The target is a PqqD family protein from Microbacterium, possibly a single domain of it.

Target sequence: MTHSTPVWQRSPGIGWTRDGSTAYIALPARMTPFAVIRLSDVGVAIWELIDGLRDEDEIVSEIVRVWEADEADVRPTVASFIDALATKGVVQPSDG

Starting nanobody, numbered sequentially along the chain: EVQLVESGGGLVQAGGSLRLSCVASGIIPSSDEMAWYRQPPGNERDWVATIRGEVTEYADSVKGRFTVSRDNAKNTLYLQMNSLEPEDTATYYCWDSKRKIWGQGTLVTVSS

Predicted complex (target, then binder):
């Protein structure tokens, strides 16, 4: 079986801490030592599914299933979220 | 053609709160990155916070005190500033990263 999109994982050395329904991502000193990333409750849900085992379609499917949400809303949200974190080096393809 | 106008600045005592607004003259998709910067008197313009969709990012100096948010229906970016300190005194600017557009700025003065 091949994936039509990359399987996504969290970048090595990235830590995070939940704060109620939201979360903070701790950045390694080599990235942005004076900054912190915060995730909304929706962002945390997506973040927890970025595990090195799921591609974007699988993440979308799980969010749709668990949150009972409309795929037409979920898909662009997941895509934008992954792109935002990938641009910052926080997530990366696991099998590229 | 998009213009950004900040408001909500003013004089506030240390420990106080302010909410800044940045109204865009056109639609800015939530997937586009918007940011707040500030320029303390006599200093360079420093990055404060960034928002793109469900992801926000904060300078360490404002973490836990400032919150950036967006109301897409109103084309408005917000900066909620709590537990203000005299070191937060600056002109605050709204920034559209994709279009490379600055707002005019709004002055925040925090007195001890």
């Amino acid at each position: 079986m091949t994936h039509s999109t990359p399987v996504w994982q969290r970048s090595p050395g990235i830590g995070w801490t939940r704060d109620g329904s939201t979360a903070y991502i701790a950045l390694p000193a080599r990235m942005t030592p004076f900054a912190v990333i915060r995730l909304s409750d929706v962002g945390v849900a997506i973040w927890e599914l970025i595990d090195g085992l799921r591609d974007e379609d699988e993440i979308v499917s799980e969010i749709v299933r668990v949150w009972e949400a409309d795929e037409a809303d979920v898909r662009p949200t997941v895509a934008s979220f992954i792109d935002a974190l990938a641009t910052k080096g926080v997530v990366q393809p696991s099998d590229g | 053609e998009v213009q950004l106008v900040e408001s909500g600045g003013g004089l506030v005592q240390a420990g106080g709160s302010l909410r800044l607004s940045c109204v865009a003259s056109g639609i800015i998709p939530s997937s586009d990155e918007m940011a707040w910067y500030r320029q303390p008197p006599g200093n360079e313009r420093d990055w404060v916070a960034t928002i793109r969709g469900e992801v926000t990012e904060y300078a360490d100096s404002v973490k836990g005190r400032f919150t950036v948010s967006r109301d897409n229906a109103k084309n408005t970016l917000y900066l909620q500033m709590n537990s203000l300190e005299p070191e937060d005194t600056a002109t605050y600017y709204c920034w559209d990263s994709k279009r490379k557009i600055w707002g005019q700025g709004t002055l925040v003065t925090v007195s001890s």

Every structure here is predicted, and every change in binding is a computer model's judgment of those structures rather than a measurement.

What happens with T56I, in the nanobody's CDR2 loop? T56 pairs backbone to backbone with target R38 and makes a further hydrogen bond to that residue's backbone. Predicted affinity falls sharply, and the starting design remains the template. The model cannot place the variant reliably, so any reason is tentative, but a purely hydrocarbon side chain may be a poor neighbor for the charged arginine.

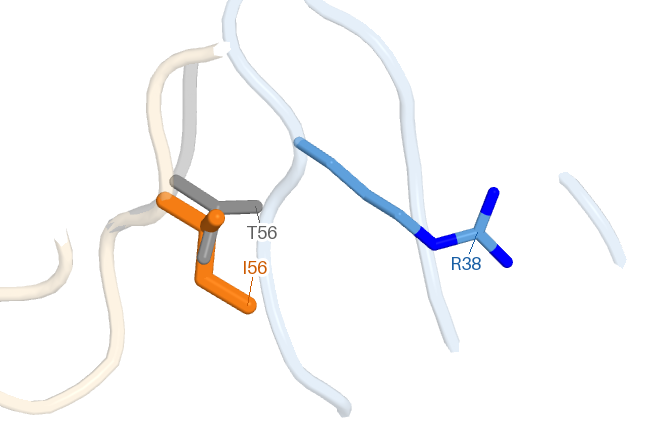
T56I beside target R38, with the old side chain in gray, the new one in orange and target residues in blue. In every panel, a dashed line is a polar contact in that particular model; the text goes by what most predictions agree on, which may be fewer bonds.

How does the pair V55M/Y58T fare? In CDR2, V55 rests on the target's hydrophobic L39, F81 and L85, while Y58 bonds to the backbone of target V36 and lies against R38. Predicted binding is weaker, so neither swap is kept. No dependable pose emerges, and this round cannot divide the blame between a longer side chain at 55 and a missing ring at 58.

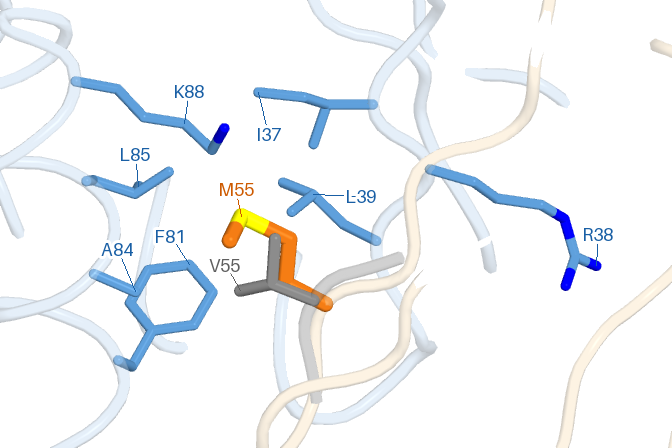
V55M among target L39, F81 and L85.

What does R52T do? This CDR2 arginine forms a salt bridge with D83 and touches A84, both on a target helix. The variant is much less likely to bind, by the model. Its placement is uncertain, but a short, neutral threonine cannot form a salt bridge, which plausibly accounts for the loss.

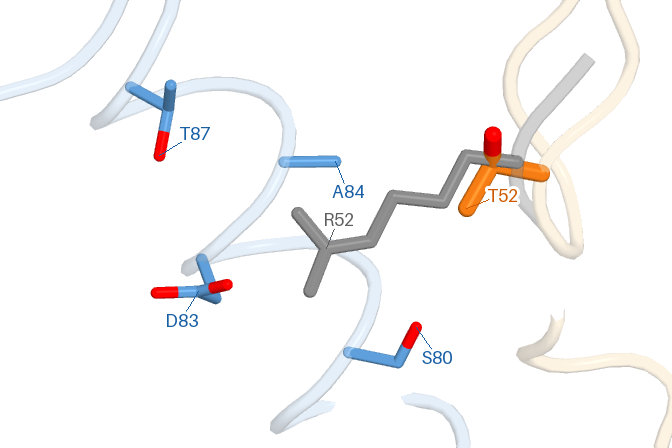
R52T near target D83 and A84.

What about an acid at 56, with T56E? The threonine's hydrogen bonds go only to the backbone of target R38. Predicted affinity rises, and this design becomes the template. E56 keeps the backbone pairing, lies along R38 and forms a salt bridge with it. The likely gain comes from engaging the arginine's side chain as well as its main chain.

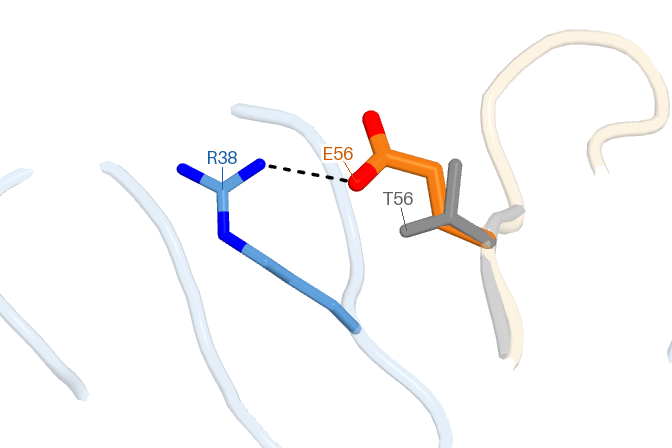
T56E next to target R38.

What follows from S31F/E57V? S31, in CDR1, only grazes target S80, whereas E57, in CDR2, contacts target A35, I37 and K88, with a salt bridge to the lysine. The pair is favored by the calculation, and both swaps enter the template. F31 spreads over target P76, T77 and S80, while V57 gives up the salt bridge and the A35 contact but stays against I37 and K88. Added nonpolar contact may be the reason, though this round cannot credit either swap alone.

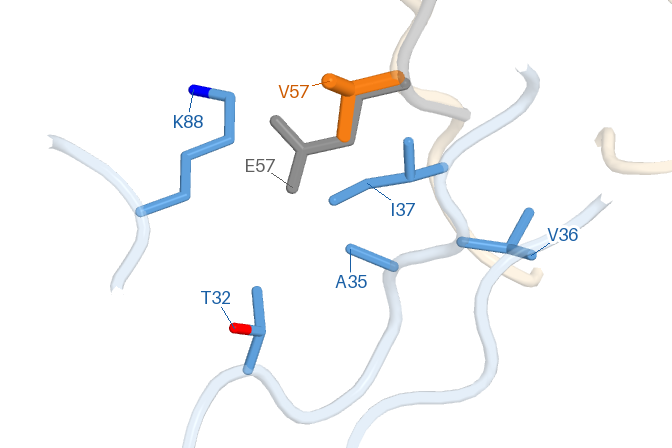
E57V near target A35, I37 and K88.

Does one extra carbon matter, in V55I? The nanobody's valine sits against target L39, F81 and L85. Predicted binding is essentially unchanged, and the template keeps valine. I55 touches F81 and L85 but no longer L39, suggesting that this patch accepts either branched side chain without rewarding the larger one.

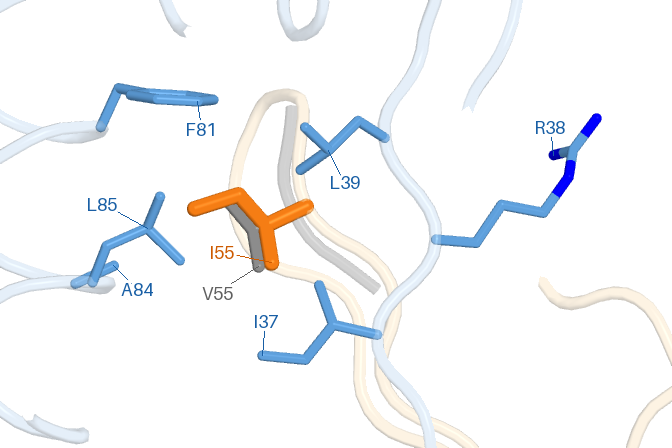
V55I against target L39, F81 and L85.

What if E56T restores the original threonine? E56 has backbone pairing, side-chain packing and a salt bridge, all with target R38. The reverted design is expected to be a weaker binder, so glutamate stays. T56 retains only the backbone hydrogen bond, supporting the idea that the side-chain interaction is what glutamate adds.

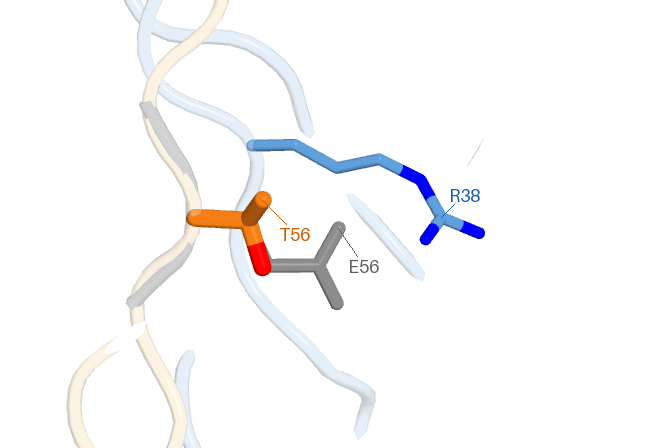
E56T beside target R38.

How does the interface respond to the charge reversal R52E? The nanobody's arginine lies against target D83 and A84, forming a salt bridge with the aspartate. Predicted affinity falls, and the swap is dropped. E52 still touches A84 and finds a new salt bridge with target K88, while the nanobody's E54 gains contact with target F81. But E52 also brings a negative charge close to D83, and trading attraction for repulsion there probably outweighs those gains.

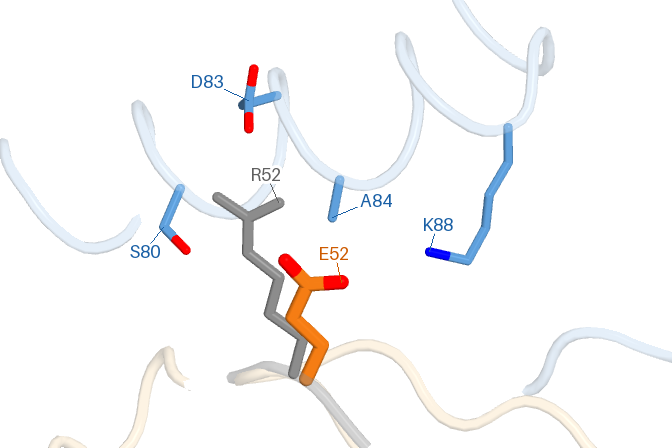
R52E near target D83, A84 and K88.

What about the opposite reversal, E54R? This CDR2 glutamate hydrogen bonds to target S40, including a backbone pairing, and contacts both S40 and V42. The swap is strongly disfavored by the calculation and is not kept. With no trustworthy pose, we can only suggest that a long, positively charged side chain is hard to accommodate near the target's nonpolar V42 and F81.

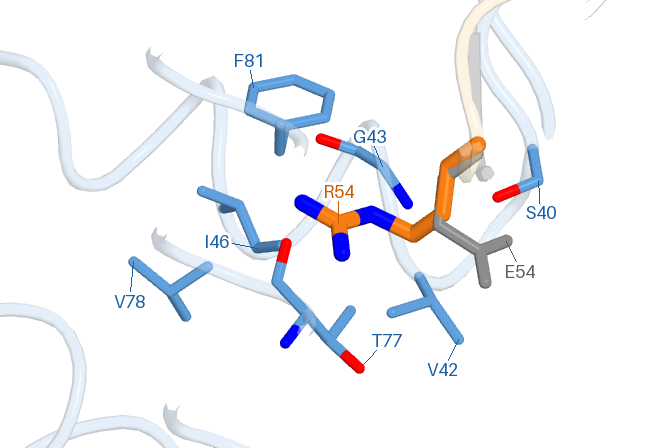
E54R, laid onto the earlier design's pose, among target S40, V42, T77 and F81.

Does side-chain length matter in E56D? The glutamate both lies against target R38 and pairs with its charge. Predicted binding is weaker, so the template stands. D56 preserves the backbone bond and the salt bridge but loses the packing. Charge appears to be only part of the story, with glutamate's extra methylene probably improving the fit along the arginine.

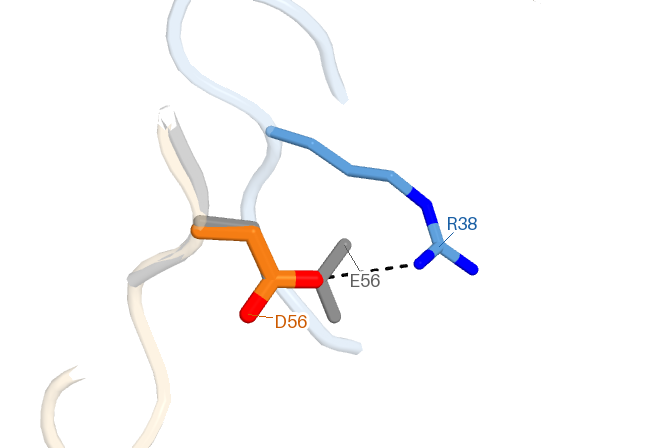
E56D next to target R38.

What does an aromatic ring do at 54, in E54Y? The glutamate it replaces bonds to target S40 and touches V42. The variant is less likely to bind, by the model, and is set aside. Y54 reaches target V42, G43 and T77 but loses the bonds to S40. Elsewhere, the nanobody's F31 trades its packing on T77 and S80 for a backbone hydrogen bond to S80, and R52 slips off target A84. The bulky ring may be unsettling its neighbors.

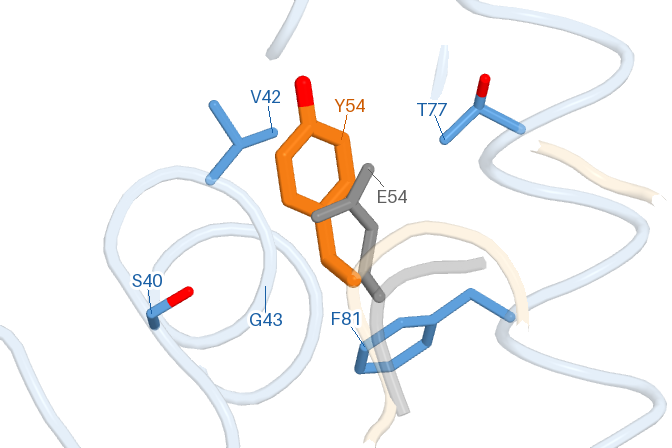
E54Y near target S40, V42, G43 and T77.

How does F31K compare with the template? The CDR1 phenylalanine covers target P76, T77 and S80. Predicted affinity falls, and phenylalanine is retained. K31 merely brushes S80, so a flexible, charged chain seems a poor substitute for a broad ring on this helix surface. Because only position 31 changes, we now have direct support for the ring's contribution.

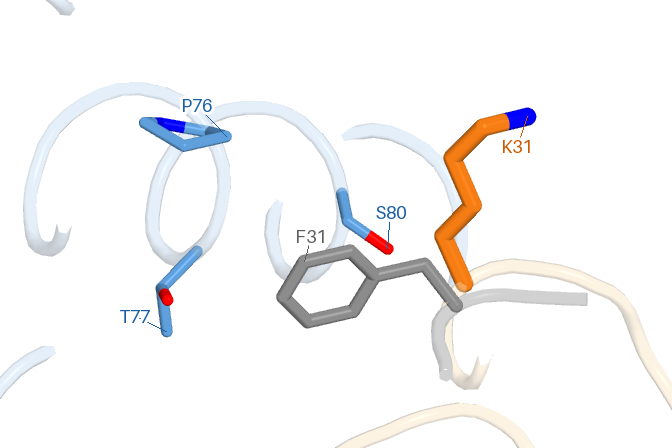
F31K beside target P76, T77 and S80.

And what of E54L? Here again the nanobody gives up a glutamate that hydrogen bonds to target S40 and contacts V42. Predicted affinity rises sharply, and this design becomes the template. L54 loses the bonds to S40 but nestles among target V42, G43, T77 and F81. Burying a compact hydrophobic side chain between these helical stretches is apparently worth more than the polar bonds. Unlike tyrosine, leucine reaches F81 without costing its neighbors their contacts.

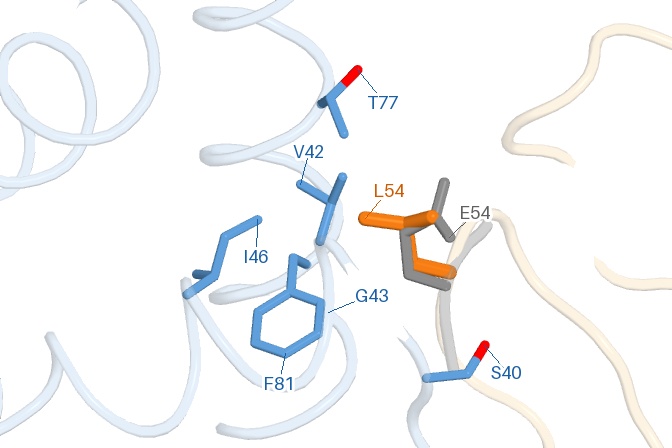
E54L among target V42, G43, T77 and F81.

What happens when two side chains shrink together, in F31L/R52G? F31 lies over target P76, T77 and S80, and R52 holds the salt bridge to D83 while touching A84. Predicted binding is far weaker, and both swaps are discarded. L31 keeps P76 and S80 but misses T77, and G52 makes no lasting contact with the target. Losing the arginine may be enough to explain this, given the earlier rounds at 52, but leucine's share is unknown.

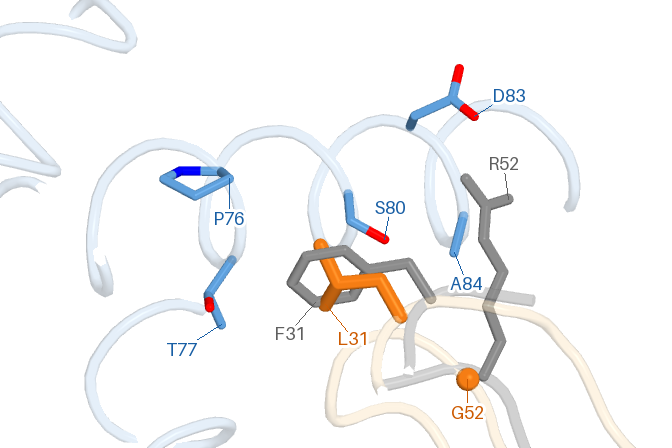
F31L/R52G along target P76, T77, S80, D83 and A84.

What does Y58T do on its own? The nanobody's tyrosine pairs with the backbone of target V36 and lays its ring against R38. This design is expected to be a much weaker binder, so tyrosine stays. T58 keeps the backbone bond but loses the contact with R38. Aromatic rings pack well against arginine, through surface contact and often cation–π attraction, and that is probably what is missing.

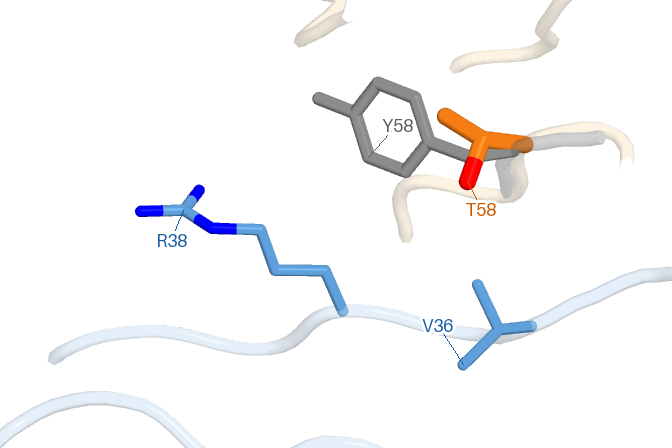
Y58T near target V36 and R38.

How does a negative charge fare in the same place, with Y58D? The ring being removed rests on the positively charged target R38, next to the backbone bond with V36. Predicted affinity falls steeply, leaving the template as it is. D58 holds the backbone bond but forms no salt bridge, and the nanobody's V57 loses contact with target I37. An acid serves R38 from position 56, but position 58 seems to need the ring's reach and flat face.

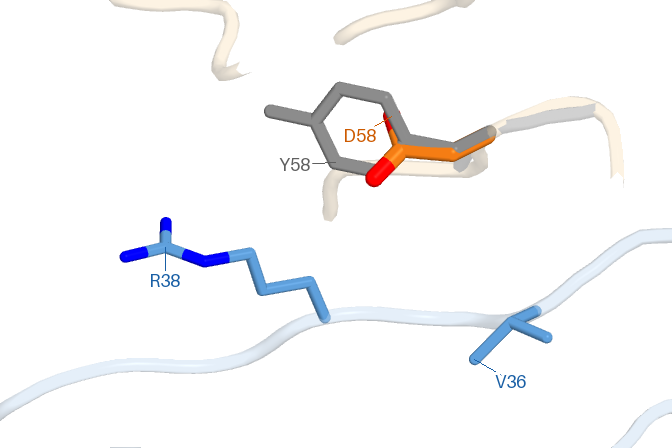
Y58D near target V36 and R38.

What comes of enlarging two side chains, with F31W/L54F? F31 covers target P76, T77 and S80, while L54 fits among V42, G43, T77 and F81. The pair is heavily disfavored by the calculation and is not carried forward. W31 shifts to T77, S80 and F81, and F54 touches only V42 and T77. The nanobody's V55 also loses target A84, and V57 loses K88. Two larger rings may crowd each other around T77 and displace CDR2, though neither can be blamed individually.

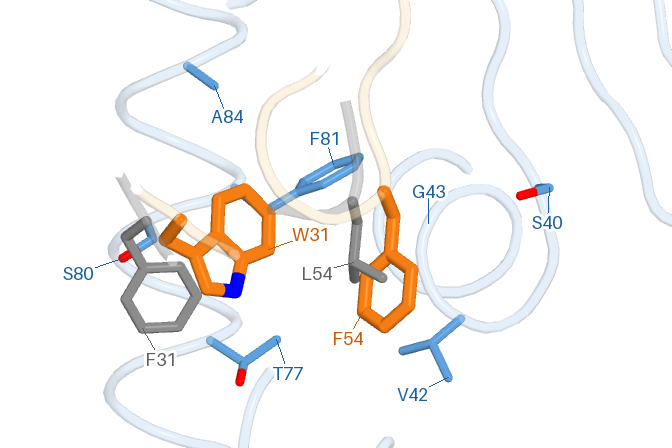
F31W/L54F around target V42, T77, S80 and F81.

Where does L54M/Y58T leave us? Leucine contacts target V42, G43, T77 and F81, and tyrosine engages V36 and R38. The variant is far less likely to bind, by the model, and the template is unchanged. There is no reliable pose to inspect. Since Y58T alone already brings a large predicted loss, this round says little about methionine at 54.

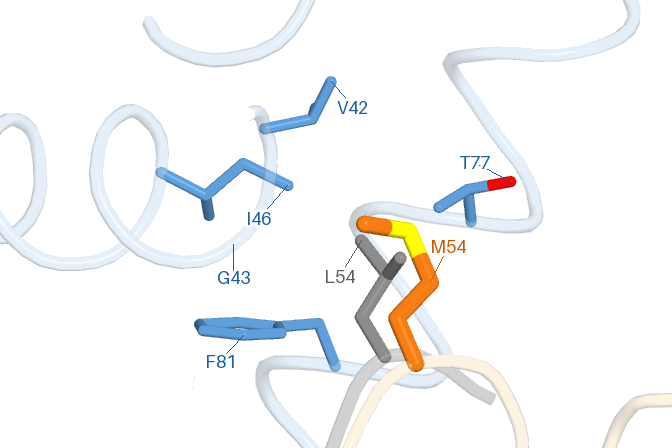
L54M, laid onto the earlier design's pose, among target V42, G43, T77 and F81.

The best design overall carries S31F/E54L/T56E/E57V. It has a confidently modelled interface and is expected to be a much stronger binder than the starting nanobody.

Final sequence: EVQLVESGGGLVQAGGSLRLSCVASGIIPSFDEMAWYRQPPGNERDWVATIRGLVEVYADSVKGRFTVSRDNAKNTLYLQMNSLEPEDTATYYCWDSKRKIWGQGTLVTVSS

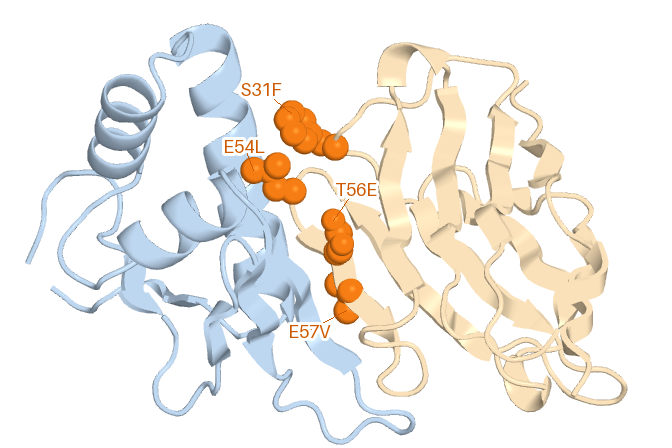
The whole final complex, with the target in pale blue, the nanobody in pale orange and the side chains that differ from the start as orange spheres.

So what does this target want from a binder? The predictions favor an interface carried mainly by CDR2, with positions 56 and 58 pairing with the backbone of the target strand at R38 and V36. Glutamate at 56 and tyrosine at 58 then meet R38 with a charge and a ring. Framework residues W47, D60 and K63 add contacts with target A35, F34 and V36 respectively, although their importance is untested.

On the target's helices, the predictions favor leucine at 54 against V42, G43, T77 and F81, valine or isoleucine at 55 against F81 and L85, and phenylalanine at 31 over P76, T77 and S80. They also favor arginine at 52, opposite D83. Valine at 57 is compatible with target I37 and K88, but its separate value is unknown.

The choices to avoid, by the model, are a short or acidic residue at 52, a charge or a bulky ring at 54, isoleucine or a side chain shorter than glutamate at 56, lysine at 31, and small polar replacements for the ring at 58.